The target was a MADF domain-containing protein from Obtectomera.

Target sequence: MANNMSNEETFKFIELYQSENCLWNPKNKYHKSKNVINDSWKRIADTMGVPVHEIKKKKESLMTTFRTNMKKKI

Starting minibinder: MSEKLKKLKEEAAEVLIDFLEEELPEFSEEKKEKVKRKIKEYVSSFEESDAGVLAGIILVKSNPSDDDKRIIKEFLKRLAQ

Computed backbone of the complex, before any changes:
Amino acid sequence: MANNMSNEETFKFIELYQSENCLWNPKNKYHKSKNVINDSWKRIADTMGVPVHEIKKKKESLMTTFRTNMKKKI
Amino acid sequence: MSEKLKKLKEEAAEVLIDFLEEELPEFSEEKKEKVKRKIKEYVSSFEESDAGVLAGIILVKSNPSDDDKRIIKEFLKRLAQ
Repeated sequence: MANNMSNEETFKFIELYQSENCLWNPKNKYHKSKNVINDSWKRIADTMGVPVHEIKKKKESLMTTFRTNMKKKI
Repeated sequence: MSEKLKKLKEEAAEVLIDFLEEELPEFSEEKKEKVKRKIKEYVSSFEESDAGVLAGIILVKSNPSDDDKRIIKEFLKRLAQ
């Protein structure tokens, strides 16, 4: 897995993601609120110093990594 | 030994166990216990270079697509064999 995303950036992203309860908790009353969800992604992006679309790309790259690993499991 | 890596492993295992309980409730208690043991072995094998895999597992929890659910269910079924 060679890309510009470091292990430290991955740890930081996950910590920020986990702090945004509305992004991951289906029981959060704002989980389906587009404005609240967009604000949550904006906060993560601002903290990491990149545009929101780059954070969303990072999330998709991590999702692809997980899918590939699970399909390969012995 | 990274404390952050240990936390990711614990959280990823919890996500997979939750999927097992929610998506494969028809598994016997014996089969569920075998799969839970295998889940813990799976995440335990990861190193820091695998942080992306663990992160992806944590990320899928919030809004898994039908394909994500299928991939995870097939993985858990393979662990049960």

All structures and binding changes described here were computed predictions, not measurements.

The first mutant changed Y to L at position 42 (binder helix 2) and D to Y at 68 (helix 4). Y42 had hydrogen-bonded to target N69 and touched K73, while D68 formed a salt bridge with R67. Set against the starting design, the initial baseline, it was predicted to be a weaker binder. L42 reached target I74 and Y68 lay against M63, F66 and R67, but these contacts apparently did not repay the lost polar ones.

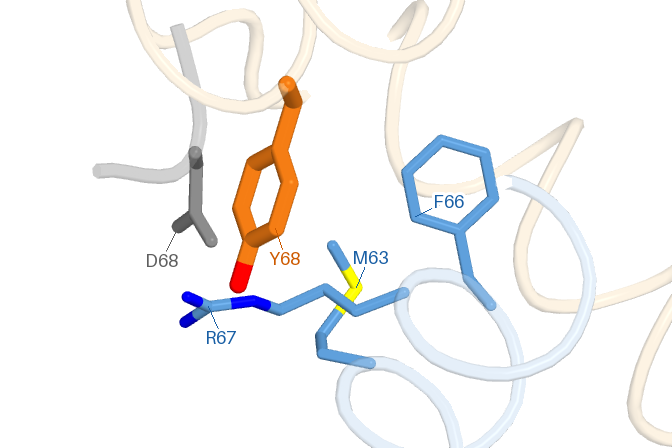
D to Y at position 68 beside target M63, F66 and R67, with the old side chain gray, the new one orange and the target blue. Throughout, dashed lines are the polar contacts of just the one model drawn; the text goes by what most predictions agree on, which may be fewer bonds.

The next mutant combined Y to F at position 42 with F to L at 75 (helix 4), where the ring had rested on target M70 and K73. The edits appeared to leave predicted binding about the same, and the baseline was kept. F42 met target M70 and K73 while L75 only grazed M70 and I74, so a gain and a loss may have cancelled.

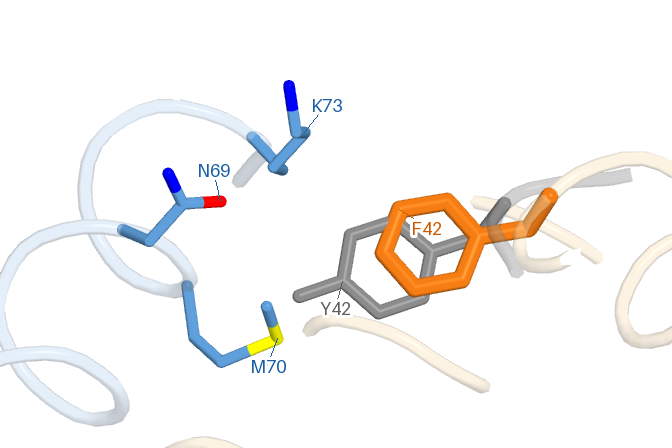
Y to F at position 42, with target N69, M70 and K73.

Three edits followed: V to S at position 53 (helix 3), and I to W at 72 and R to D at 78 (both helix 4). The old residues had contacted target N69, F66 and the M70 backbone, respectively. The computed result was a large loss of binding. S53 hydrogen-bonded to target N69, W72 touched F66 and M70, and D78 had no steady partner. Tryptophan may have been too bulky, although it was not tested alone.

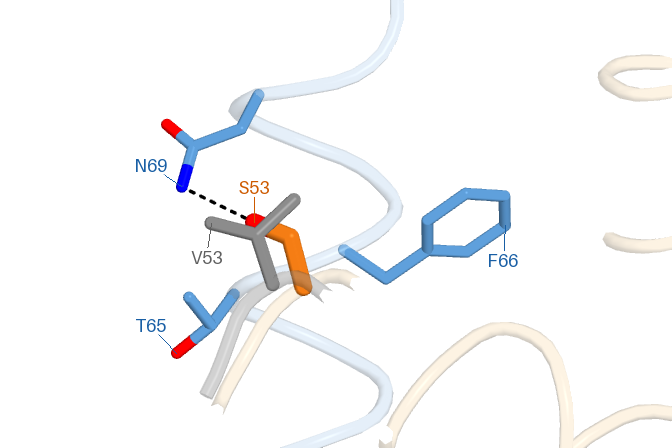
V to S at position 53, with target T65, F66 and N69.

Another mutant changed A to W at position 55 (helix 3), I to A at 71 (helix 4) and R to S at 78. A55 had sat against target I14 and L62, I71 against R67 and K71, and R78 at the M70 backbone. These edits likely made the binder much looser. W55 extended to target N7 and T10, A71 kept only R67, and S78 touched I74. Binder S62 lost its hydrogen bond to target Y17, possibly because the large ring displaced helix 3.

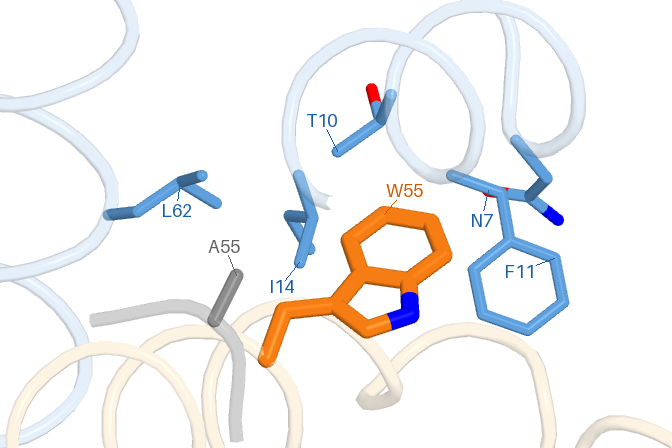
A to W at position 55, with target N7, T10, F11, I14 and L62.

Y to F at position 42 and I to W at 72 were then joined by K to Q at 61 (helix 3). Y42 had contacted target N69 and K73, I72 had touched F66, and K61 had brushed W24. The modelled complex appeared far less stable than the baseline. No reliable bound arrangement emerged, so contacts offered no explanation, though the recurrence of W72 cast suspicion on it.

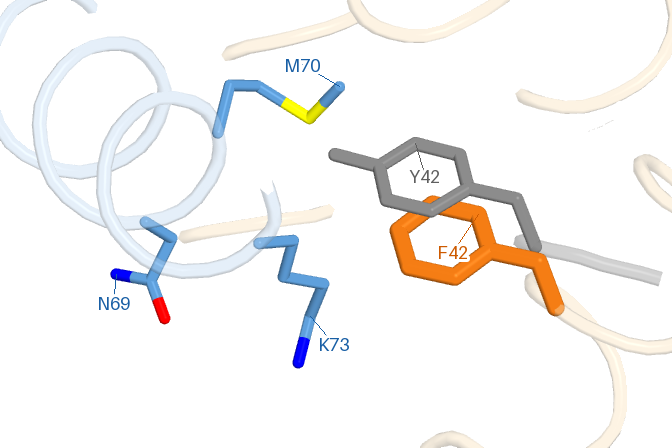
Y to F at position 42, shown with target N69, M70 and K73.

Within helix 3, the next mutant changed A to V at position 51, V to L at 53 and S to G at 62. A51 had touched target F11, V53 had touched N69, and S62 had hydrogen-bonded to Y17 beside W24. This binder was predicted to stick better and became the baseline. V51 covered target N7, T10 and F11, L53 stayed on N69, and the G62 backbone hydrogen-bonded to H31. Fuller packing and the new backbone bond may both have helped.

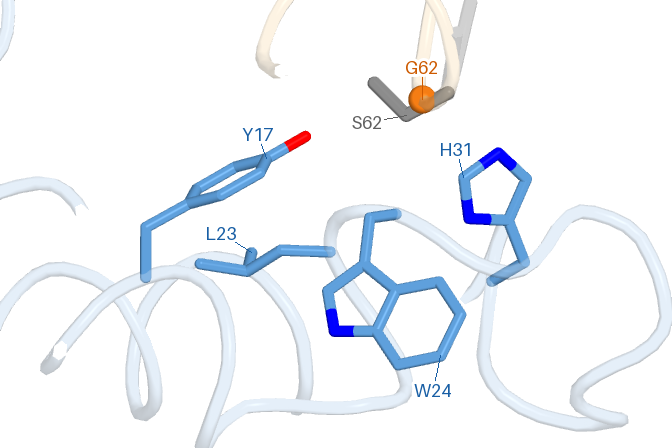
S to G at position 62, with target Y17, L23, W24 and H31.

L to N at position 8 (helix 1) was paired with D to M at 68. L8 had lain on target F11 and I14, and D68 on F66 while bridging to R67. Against the new baseline, the mutant was a weaker binder in the prediction. N8 kept only target F11, and M68 touched M63, F66 and R67 without a salt bridge. Reduced nonpolar cover and the missing charge pair were both plausible causes.

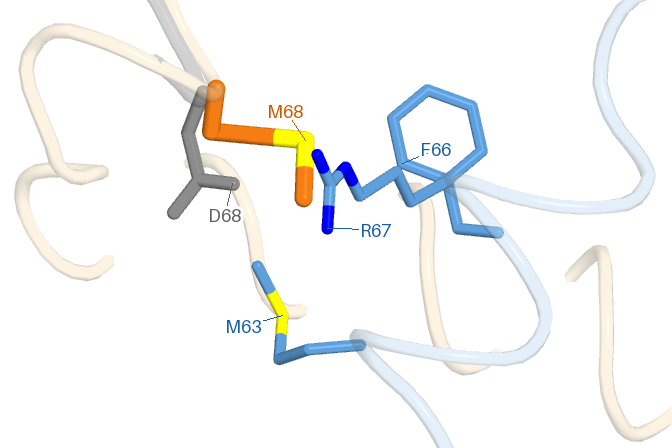
D to M at position 68, with target M63, F66 and R67.

The following edits were G to L at position 56 (helix 3), D to H at 68 and R to Q at 78. G56 had lightly touched target L62, M63 and F66, D68 had paired with R67, and R78 had bonded to the M70 and K72 backbone. Together they appeared to impair predicted binding severely. H68 lost the salt bridge and Q78 merely grazed target K71. L56 pressed on target L62, M63 and F66 while binder A55, I57 and L59 each lost a contact, suggesting that it wedged the helices apart.

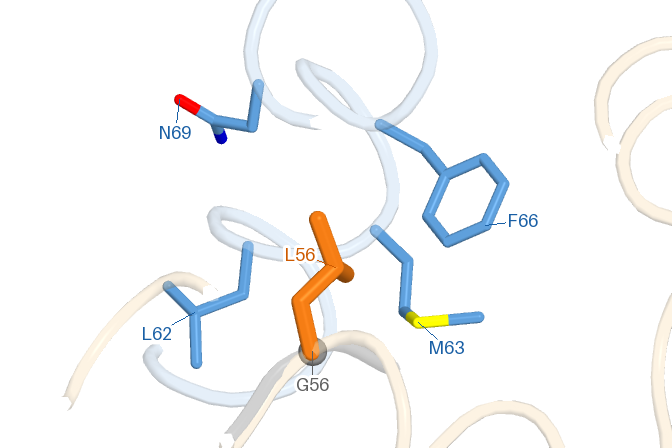
G to L at position 56, with target L62, M63, F66 and N69.

L to N at position 8 returned with L to A at 59 (helix 3) and D to R at 68. Whereas L8 touched target F11 and I14 and D68 bridged to R67, L59 was nested among F13, I14, Y17, K59 and L62. The computed outcome was a large loss relative to the baseline, and the binder could not be placed with confidence. Alanine would presumably have left that pocket underfilled, and arginine could have repelled target R67.

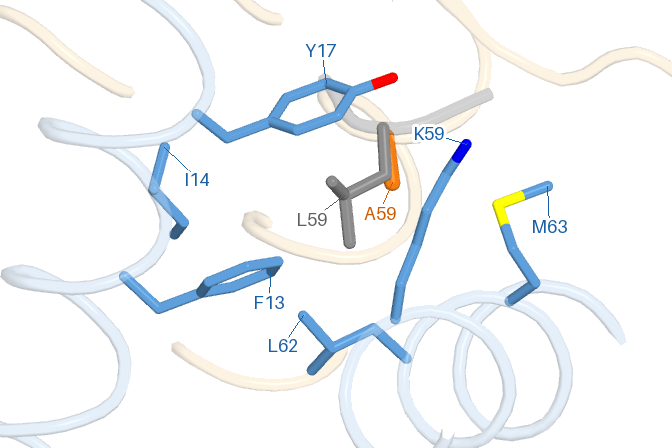
L to A at position 59, with target F13, I14, Y17, K59, L62 and M63.

Next came K to R at position 4 (helix 1), G to N at 56 and I to V at 71. K4 had contacted target E8 and F11, G56 had skimmed L62, M63 and F66, and I71 had touched R67, M70 and K71. The edits likely loosened binding greatly. R4 added a salt bridge to target E15, V71 lost K71, and N56 bonded to the L62 backbone. Binder A55 again parted from target L62, consistent with little room for a side chain at 56.

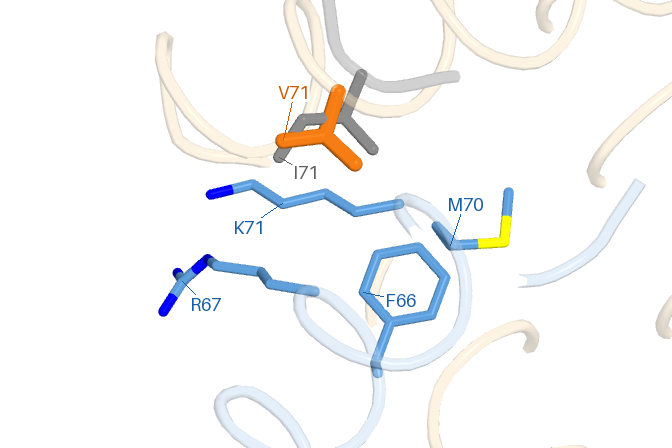
I to V at position 71, with target F66, R67, M70 and K71.

A further mutant changed G to P at position 52 (helix 3), K to R at 61 and I to L at 72. G52 had grazed target L62 and T65, K61 had rested on W24, and I72 on F66. The modelled complex appeared more stable, and all three edits entered the baseline. R61 and L72 kept the same partners, and P52 added only a light touch on target N7. The contacts did not explain the gain, though proline may have stiffened the early part of the helix.

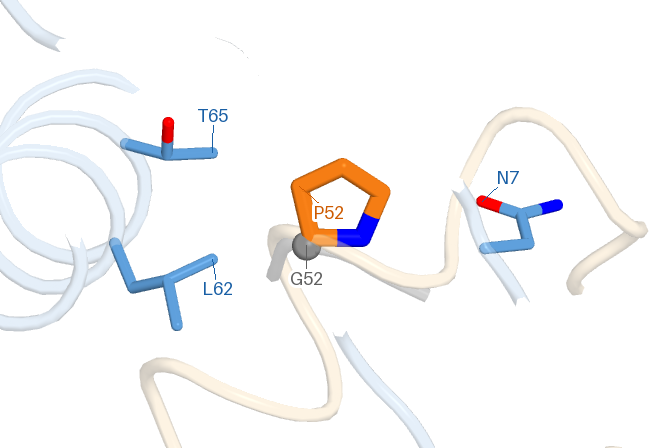
G to P at position 52, with target N7, L62 and T65.

R to M at position 61 was combined with R to D at 78. R61 had rested on target W24, while R78 now only brushed K73 and I74. This binder was expected to stick about as well as the baseline, which was retained. Neither new residue held a steady contact, suggesting that both positions were peripheral, although a new salt bridge from binder D50 to target K73 may have compensated.

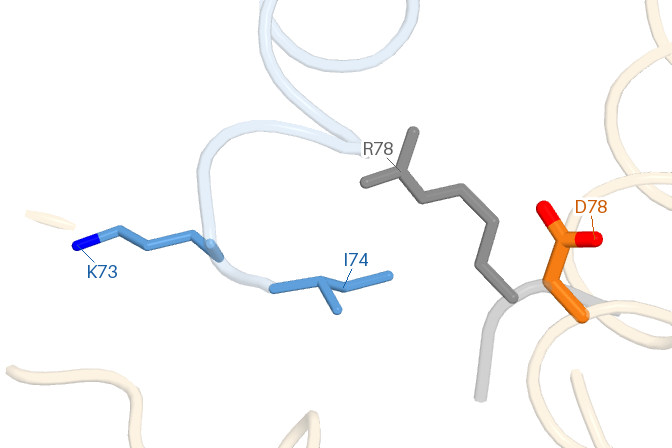
R to D at position 78, with target K73 and I74.

The next edits were K to E at position 4, L to Y at 59 and V to I at 60 (helix 3). K4 had paired with target E8, L59 had filled the pocket by F13 and Y17, and V60 had touched M63 and F66. The mutant was a far weaker predicted binder than the baseline. E4 lost the salt bridge, while Y59 and I60 kept their predecessors' partners. Charge repulsion from target E8 or crowding by the larger side chains could have been responsible.

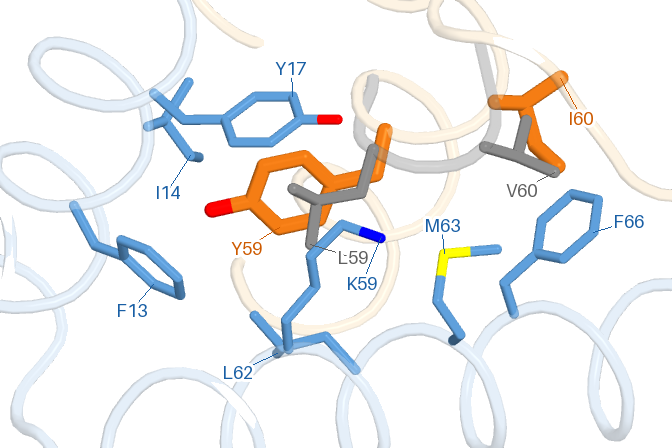
L to Y at position 59 and V to I at 60, with target F13, I14, Y17, K59, L62, M63 and F66.

Another mutant carried L to W at position 8, L to F at 53 and I to S at 71. L8 had touched target F11 and I14, L53 had touched N69, and I71 had spanned F66, R67, M70 and K71. The edits appeared to have little effect on computed binding and were not kept. W8 extended to target E15 and Q18, and F53 to F66 and M70, perhaps offsetting S71, which only grazed M70.

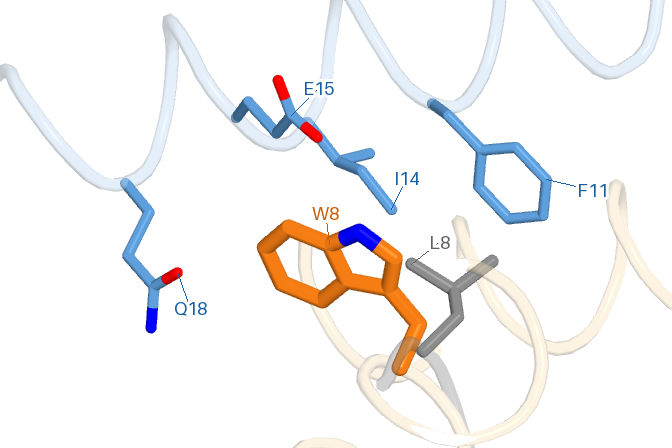
L to W at position 8, with target F11, I14, E15 and Q18.

L to Y at position 59 was then combined with L to R at 53 and G to P at 62. L59 had occupied its pocket, L53 had touched target N69, and G62 had bonded to H31. The predicted result was a large loss of binding. R53 and Y59 hydrogen-bonded to target N69 and the I14 backbone, respectively, while P62 met L23 and W24 but lost H31. An oversized tyrosine or proline's constrained backbone may have spoiled the fit.

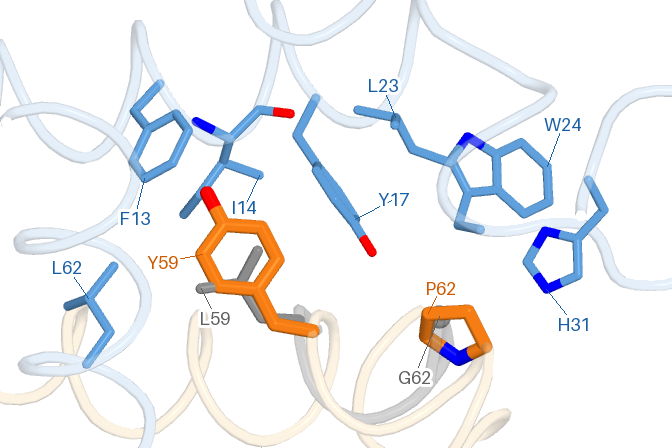
L to Y at position 59 and G to P at 62, with target F13, I14, Y17, L23, W24, H31 and L62.

Y to P at position 42 accompanied D to N at 68. Y42 had been resting on target M70, and D68 on F66 while bridging to R67. The edits likely made the binder neither tighter nor looser, and the baseline stood. P42 had no lasting contact, but N68 kept target F66 and hydrogen-bonded to R67, suggesting that a small polar partner could stand in for the charge.

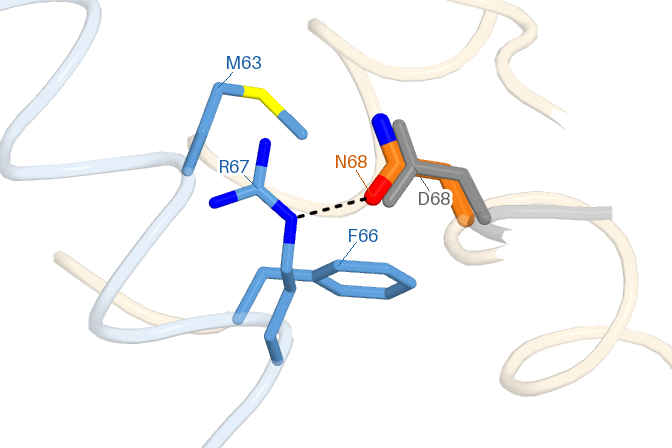
D to N at position 68, with target M63, F66 and R67.

The following mutant changed L to F at position 5 (helix 1), L to R at 59 and D to E at 68. L5 had grazed target F11, L59 had filled its pocket, and D68 had contacted F66 and R67. The modelled complex appeared much less stable than the baseline. F5 and E68 preserved the old contacts, but R59 lost target F13, I14 and L62 and placed its positive charge near target K59, making it the likeliest cause.

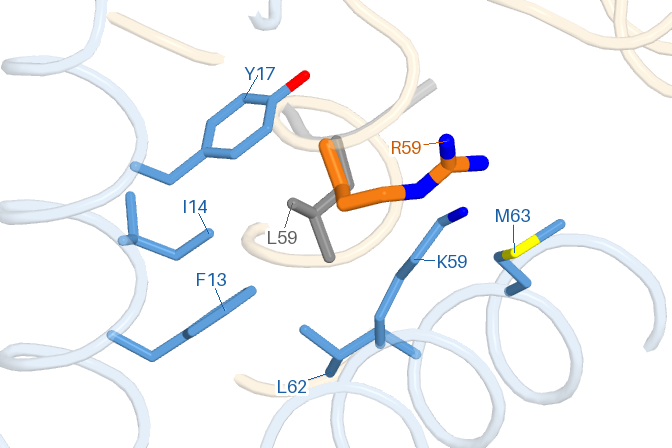
L to R at position 59, with target F13, I14, Y17, K59, L62 and M63.

E to S at position 11 (helix 1) was paired with Y to F at 42. E11 by then only brushed target I14 and Q18, and Y42 lay on M70. This binder was predicted to stick better and became the baseline. S11 hydrogen-bonded to target Q18, and F42 rested on K73, as did binder F75. The short serine may have suited Q18 better, but neither edit was isolated.

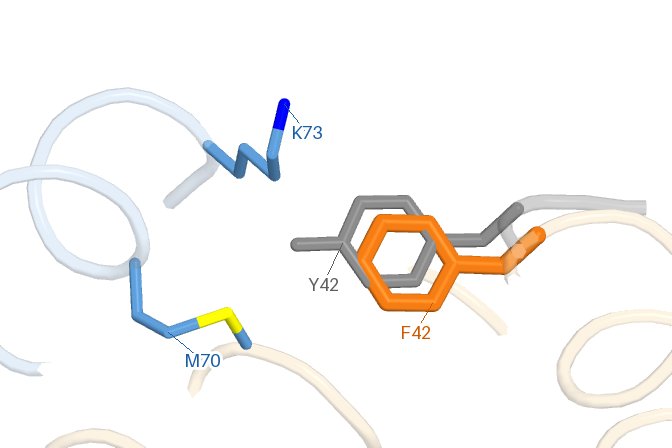
Y to F at position 42, with target M70 and K73.

F to V at position 42 was combined with E to T at 48 and V to H at 51 (both helix 3). F42 had touched target K73, E48 had hydrogen-bonded to N7, and V51 had covered N7, T10 and F11. Set against the baseline, the mutant was predicted to bind more weakly. H51 kept those partners and bonded to target N7, but this apparently did not make up for V42 and T48, neither of which held a steady contact.

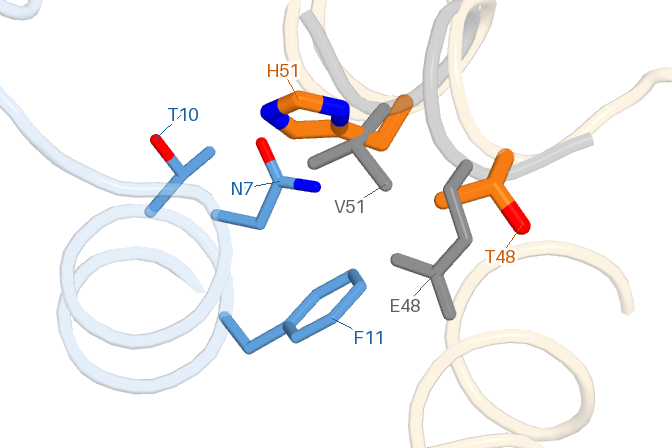
V to H at position 51 and E to T at 48, with target N7, T10 and F11.

The best design therefore carried S11, F42, V51, P52, L53, R61, G62 and L72. It had a confidently modelled interface and was predicted to bind far better than the starting design.

Final minibinder: MSEKLKKLKESAAEVLIDFLEEELPEFSEEKKEKVKRKIKEFVSSFEESDVPLLAGIILVRGNPSDDDKRILKEFLKRLAQ

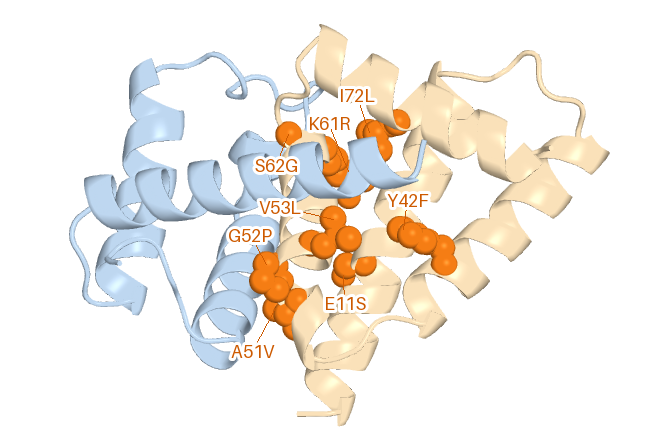
The final complex, with the target pale blue, the binder pale orange and side chains that differ from the start as orange spheres.

Although edits were always tested in groups, the predictions favored a closely seated binder helix 3. That meant leucine at 59 in the pocket of target F13, I14, Y17, K59 and L62, small A55 and G56 beside it, and G62 bonding to target H31. Moderate nonpolar side chains suited binder positions 8 and 51 at target F11, 53 at N69, and 60 and 72 at F66, and the best design also had proline at 52 and phenylalanines at 42 and 75 against target K73. Among polar contacts, the predictions favored binder K4 at target E8, S11 at Q18, E48 at N7, and aspartate or asparagine at 68 facing R67. Binder positions 61 and 78 seemed more permissive. Every mutant that replaced L59, enlarged 55 or 56, or put tryptophan at 72 was predicted to bind far worse, often despite added contacts.